# Fitting a nanobody to an AlpA family phage regulatory protein

How does a protein grip a surface where charged and nonpolar side chains sit side by side? Covering nonpolar groups is favorable, but burying a charge without a partner is costly. That is the problem posed by this largely helical site on an AlpA family phage regulatory protein from Alteromonadaceae.

Target sequence: MTDVTILRLPEVLLKSGSKRSTLWQHIKAGLFVPPIKLGGRSSGFIKHEVDAIIAAHAVGMDDKEVKDLVVKLVEKRKESASKLLQELVA

Starting nanobody: EVQLVESGGGVVQPGGSLRLSCAASGSIGGDVFFAWYRQAPGKQRELVALIIDVDITLSADSVKGRFTISRVNAKDTVYLQMNSLRPEDTALYYCYMFKLRLGYFTDYWGQGTLVTVSS

Modelled complex:
Amino acid sequence: MTDVTILRLPEVLLKSGSKRSTLWQHIKAGLFVPPIKLGGRSSGFIKHEVDAIIAAHAVGMDDKEVKDLVVKLVEKRKESASKLLQELVA
Amino acid sequence: EVQLVESGGGVVQPGGSLRLSCAASGSIGGDVFFAWYRQAPGKQRELVALIIDVDITLSADSVKGRFTISRVNAKDTVYLQMNSLRPEDTALYYCYMFKLRLGYFTDYWGQGTLVTVSS
């Protein structure tokens, strides 16, 4: 069974070593994954996705390669949601 | 302690194919990532491909569409399928593994396997 771990913004900043403003700039630029909504005013980040981006930087990927990774991660996120909706046949 | 052992290198003609393997042994654990690097004579080591999930991969532009990194989760083995090989792909290919932890990471290199593409 695959667990999905959710990180809140302070945890993401700690793991990435980034300041808040830098993280949001990267999200806008397509260099980081956008957060997910958790209900109400709550947002979070998927740990697996955050770790993937940090890994890309650790191996020396440039901005173009990181943007490509972000696109792939978001696409996988959408695929997982579509699969769940299919299983919930209303 | 982790050891990485590459295999599958050799001599191949342009347009040919090779599959490199990297067997990881020891205390692998979770939250590990695998990559392939290469170093041609007189050049700096460069990243070739990174695998994050079973189906999420990134490749360097120079090999995109020709090289495919893959991993079998039931085994700690990583592959690099190299197709449409060119003389400029001649290099020593290294398996690389790292563990990402809060505040630091630990990495491991294989010994390298030589790939020679010559007519």

Residues are numbered sequentially along each chain, not by an antibody scheme. All structures and outcomes are computed rather than measured, with a model's score of the interface deciding each comparison. Every variant is made from, and compared with, the best design so far. The changes are always in the binder.

## D31S/F98I

The model cannot reliably place the starting nanobody, so its contacts are unknown. What happens when CDR1 loses an acid through D31S and CDR3 loses a ring through F98I?

The variant ranks better, and both changes are kept. S31 hydrogen-bonds to target K47 and D51, while I98 grazes target A55 and A58. An aspartate might have been repelled by D51, though either change could explain the gain.

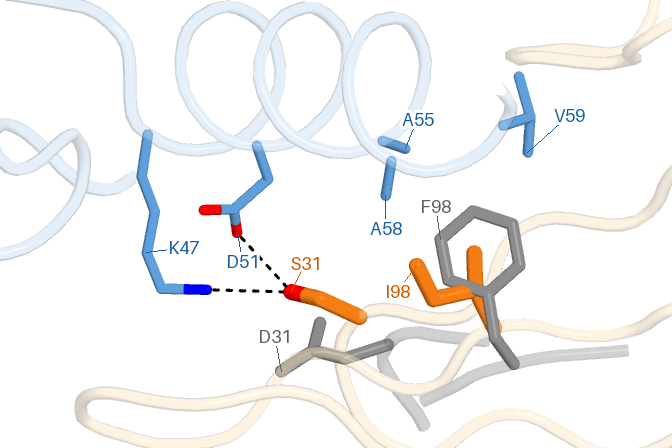
D31S/F98I with target K47, D51, A55, A58 and V59; in close-ups, old side chains are gray, new ones orange and target residues blue. Dashes in these pictures mark polar contacts in a single prediction; a bond that most other predictions lack is treated as absent in the text.

## D53Y/D55E

In CDR2, D53 and D55 both form salt bridges with target K76, and D55 also lies near the like-charged target E79. Can tyrosine and a longer acid take their places?

The result is far inferior by the score, with no dependable pose. Disturbing both partners of one lysine may be the reason.

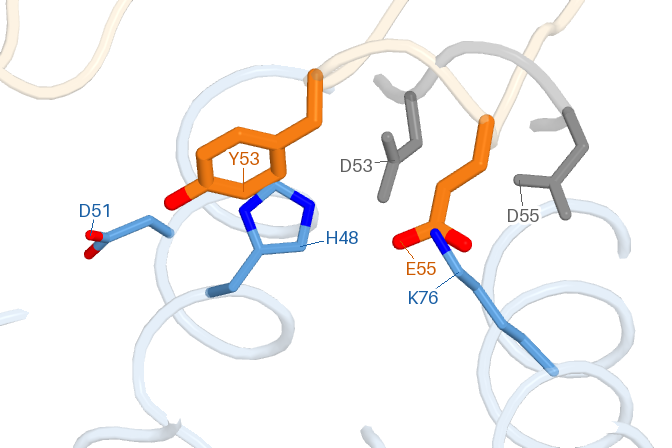
D53Y/D55E laid onto the earlier design's pose, with target H48, D51 and K76.

## L58E/I98N

L58 in CDR2 rests against target M61 and L69, and I98 brushes target A55 and A58. What if both turn polar?

This variant ranks far worse, and the model cannot settle on a complex. Both changes put polar groups by nonpolar surface, probably shedding water for little return.

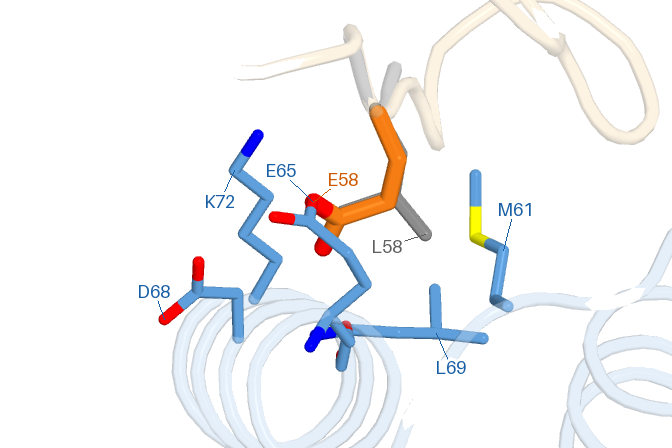
L58E laid onto the earlier design's pose, with target M61, E65 and L69.

## D53Y/I56Y/F105W

D53 pairs with target K76, I56 in CDR2 lies along target K72, L73 and K76, and F105 in CDR3 covers target A58. Do larger aromatics serve here?

By the score, they are inferior. Y53 meets target H48, Y56 hydrogen-bonds to target D68 and touches L69 and K72, and W105 stays on target A58. Binder residues 53, 55 and 56 all let go of target K76, and S31 and F33 lose some packing, which may outweigh the new contacts.

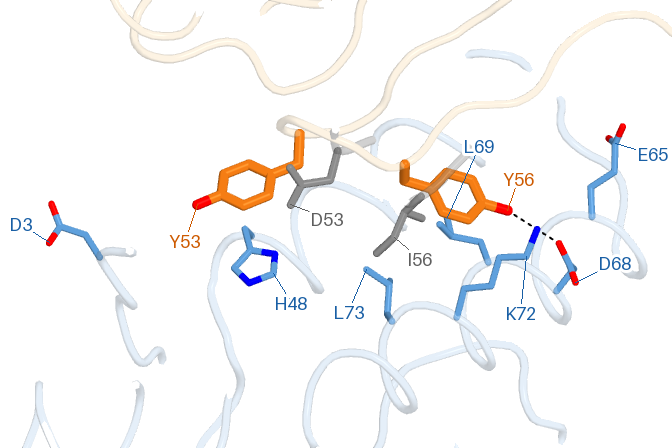
I56Y and D53Y with target H48, D68, L69, K72 and L73.

## F33N/L58W

F33 in CDR1 spans target H48, D51, A52 and A55, while L58 meets target M61 and L69. How does shrinking one and enlarging the other fare?

It ranks worse. N33 only skims target A55, W58 touches target M61 and E65, and binder D53 loses its salt bridge. Giving up the broad face of F33 is a plausible cost, though the tryptophan may contribute.

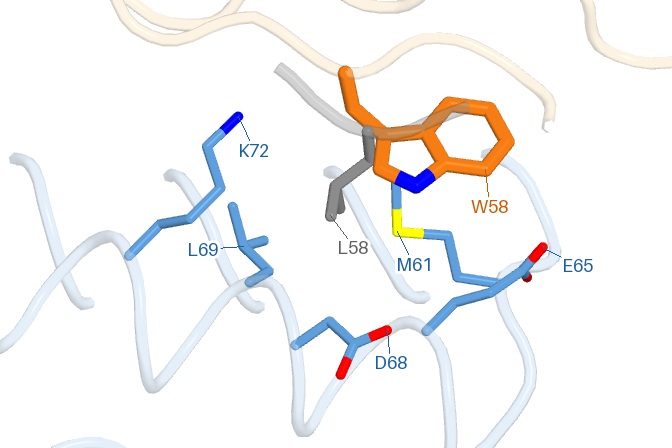
L58W with target M61, E65 and L69.

## L58V/Y96W

Y96 in CDR3 sits against target V59, close in sequence to the M61 that binder L58 touches. Will a shorter side chain at 58 and a wider ring at 96 fit?

The pair is far inferior by the score and yields no trustworthy placement. Valine might fall short, or tryptophan might crowd its neighbors.

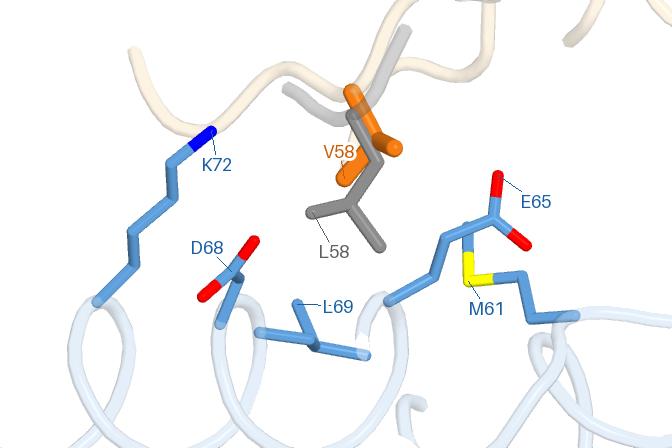
L58V with target M61, E65 and L69.

## L58F/L100F

L58 contacts target M61 and L69, and L100 in CDR3 contacts target D51 and I54. What does phenylalanine do at both?

The design ranks worse, even though F58 adds target D68, F100 adds target A55, and I98 settles onto that alanine too. Binder S31 loses its hold on target K47 and D51. Perhaps the added bulk displaces CDR1.

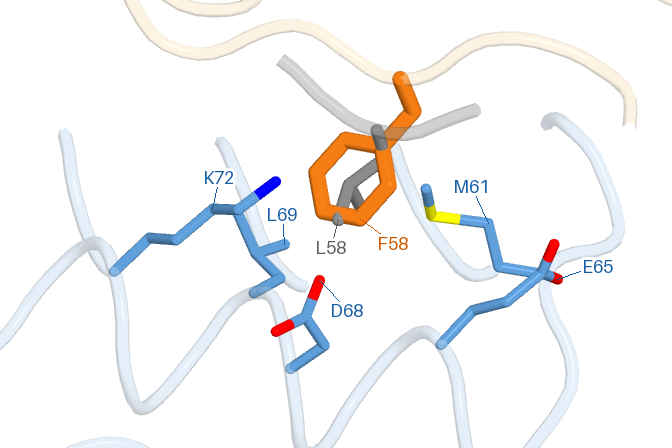
L58F with target M61, D68 and L69.

## D53Y/L58R

Suppose D53, a partner of target K76, becomes tyrosine, and L58, on target M61 and L69, becomes arginine. How does the design respond?

It is inferior by the score, and its pose is uncertain. A lost acid and a charge beside nonpolar residues are both suspects, but Y53 has appeared in a well-defined complex, so tyrosine there need not prevent one.

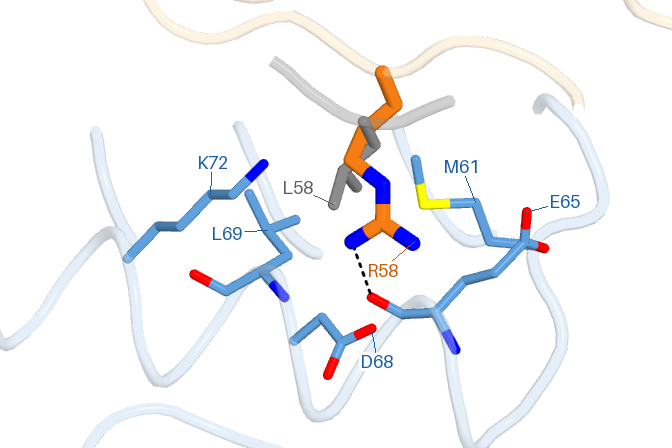
L58R with target M61, E65 and L69.

## S31Q/L100H

S31 hydrogen-bonds to target K47 and D51, and L100 leans on target D51 and I54. Is there room for glutamine and histidine?

The variant ranks far worse, with no reliable docking. Glutamine may be too long to reproduce serine's bonds, and histidine may suit target I54 poorly.

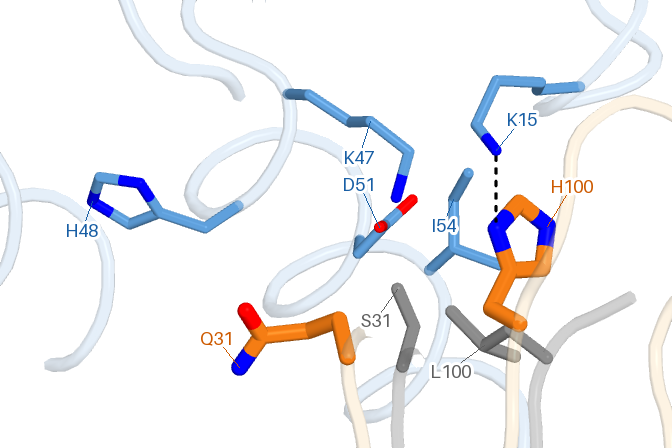
L100H and S31Q with target K47, D51 and I54.

## S31D/I56R/R101K

S31 bonds to target K47 and D51, I56 lies against target K72, L73 and K76, and R101 in CDR3 has no steady partner. What follows from aspartate, arginine and lysine, respectively?

The score puts this variant far below the best design so far, and no clear pose emerges. Repulsion is a reasonable guess, since D31 would face an acid and R56 two lysines.

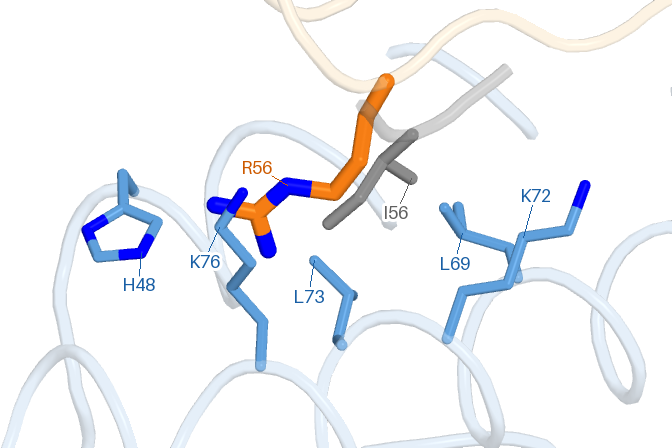
I56R with target K72, L73 and K76.

## T57S/L58H

T57 in CDR2 hydrogen-bonds to target K72 through its backbone, and L58 rests on target M61 and L69. What about serine and histidine?

This variant is far superior by the score and becomes the best design so far. S57 keeps the backbone bond, H58 lies against target M61 and E65, and binder L50 leaves M61. A compact polar ring may suit a boundary between methionine and glutamate. However, the larger W58 touched the same pair, and T57S is never tested alone, so the credit stays shared.

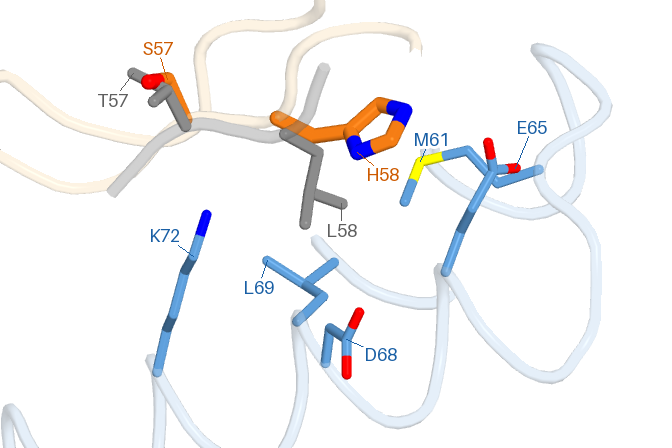
L58H and T57S with target M61, E65 and K72.

## L100V/L102P

In CDR3, L100 touches target D51 and I54, and L102 touches target L14 and K15. Does trimming both matter?

The ranking is essentially unchanged, and neither change is kept. V100 retains both contacts, while P102 just grazes target K15. Binder I98 gains packing against target A55 as I52 leaves target L69, so gains and losses may cancel.

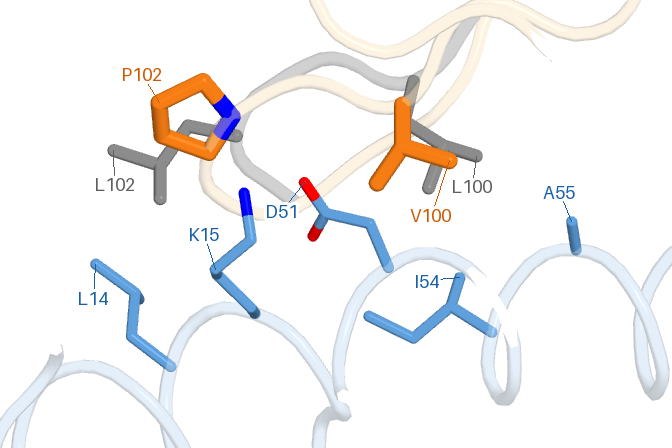
L100V/L102P with target L14, K15, D51 and I54.

## I52L/S57I/F105Q

I52 in CDR2 touches target H48, A52 and L69, S57 makes its backbone bond to target K72, and F105 covers target A58. How do leucine, isoleucine and glutamine compare?

Together they rank worse. The backbone bond survives, but L52 loses target H48, Q105 scarcely reaches target A58, and binder L50 leaves target A56. Thinner coverage of the target's helix probably matters.

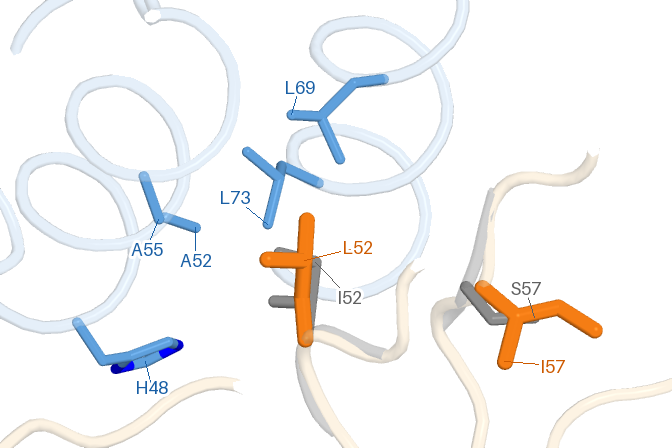
I52L and S57I with target H48, A52 and L69.

## I56F/H58Y

I56 lies along target K72, L73 and K76, and H58 along target M61 and E65. What do bigger side chains bring?

They bring a worse ranking. Y58 adds a hydrogen bond to target E65, but F56 trades target K76 for L69. Binder D55 loses packing against K76, S57 loses its backbone bond, and L50 leaves target A56. As with Y56, a ring here may shift CDR2.

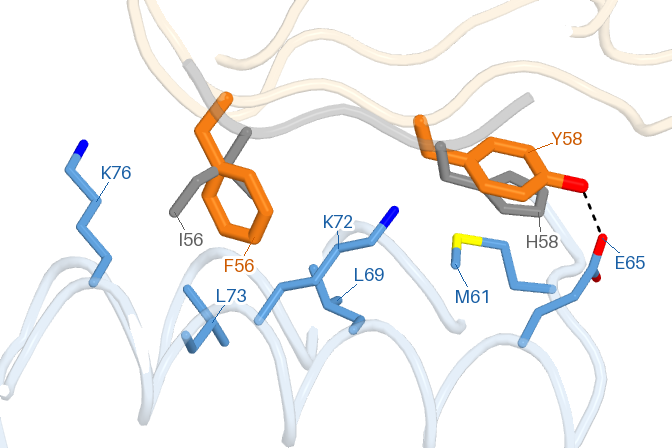
I56F/H58Y with target M61, E65, L69, K72, L73 and K76.

## D55N/I98T/L102M

D55 pairs with target K76 near E79, I98 lightly touches target A55 and A58, and L102 meets target L14 and K15. What comes of neutralizing the acid while substituting threonine and methionine?

The variant is far inferior by the score and cannot be placed with confidence. Losing the salt bridge may cost more than escaping E79 saves, though the other changes cloud that inference.

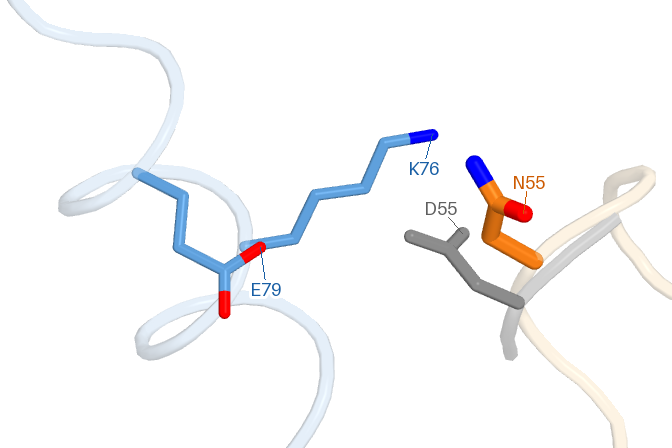
D55N with target K76 and E79.

## I52L/L102F

I52 contacts target H48, A52 and L69, and L102 contacts target L14 and K15. Are two hydrophobic swaps tolerated?

This design ranks worse. F102 keeps both partners, and L52 exchanges packing against target H48 for a backbone hydrogen bond. Binder Y37 loses its bond to the backbone of target V59, and L50 leaves target A56, hinting at a slight reseating.

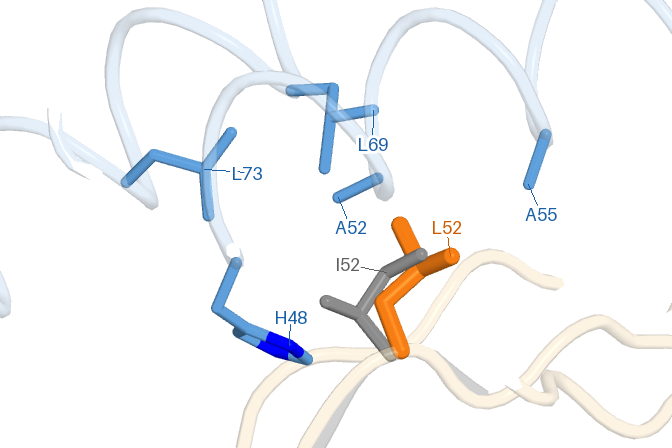
I52L with target H48, A52 and L69.

## L100V/G103R/F105Y

L100 meets target D51 and I54, G103 skims target L14 and K15, and F105 covers target A58. What happens when CDR3 takes valine, arginine and tyrosine?

The variant is superior by the score, and all three changes are kept. V100 and Y105 preserve the old contacts, and R103 lies against target L14. Binder R101 gains a backbone bond to target K15, and I98 closes onto target A55, while I52 leaves target L69. Those last two shifts also accompanied L100V/L102P without a gain, so the fuller contact with L14 and K15 is a likelier, though unproven, explanation.

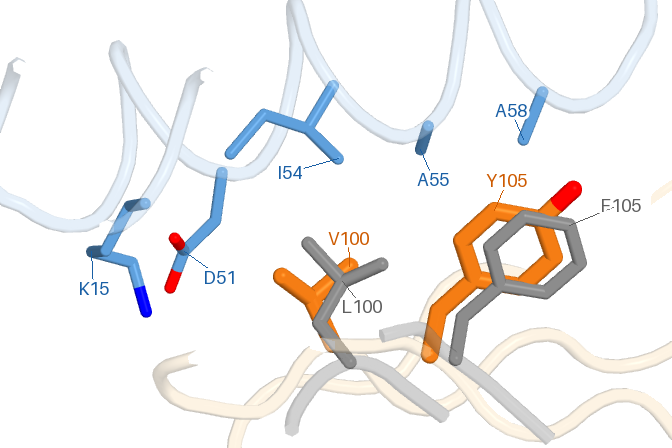
L100V and F105Y with target D51, I54 and A58.

## The resulting complex

The best design overall carries D31S/T57S/L58H/F98I/L100V/G103R/F105Y. It ranks far better than the start, and its predicted interface is confident.

Final nanobody: EVQLVESGGGVVQPGGSLRLSCAASGSIGGSVFFAWYRQAPGKQRELVALIIDVDISHSADSVKGRFTISRVNAKDTVYLQMNSLRPEDTALYYCYMIKVRLRYYTDYWGQGTLVTVSS

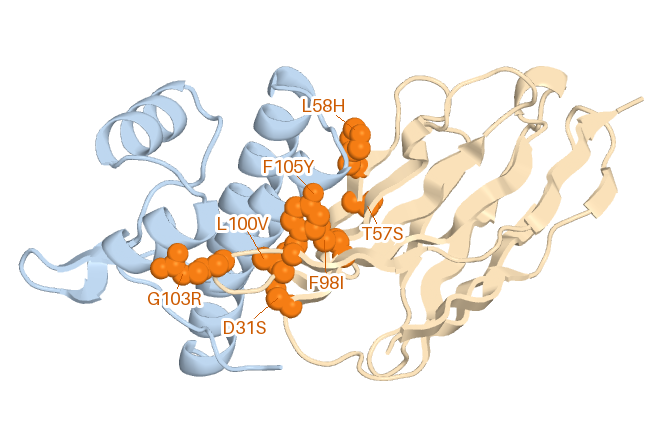
The whole final complex, with the target pale blue, the binder pale orange and side chains that differ from the start as orange spheres.

## What does this target want?

With every change made in company, the predictions favor combinations rather than proven single residues. They favor nonpolar cover for the target's stretch from H48 to V59, supplied by binder F33, L47, L50, I52, Y96, I98, V100 and a ring at 105. Binder Y37 bonds to the backbone of target V59.

Around that core, they favor a small hydroxyl at binder 31 for target D51, and histidine at 58, alongside S57, for target M61 and E65. Isoleucine at 56 suits target K72, L73 and K76, with D55 supplying the salt bridge to K76. Binder D53 ends up hydrogen-bonded to target H48, while binder residues 101 to 103 engage target L14 and K15.

The predictions disfavor combinations that replace the CDR2 aspartates, put charge or a ring at 56, make 33, 98 or 100 polar, or give 58 a charged side chain or a ring larger than histidine's. Extra bulk often wins a local contact while losing others elsewhere.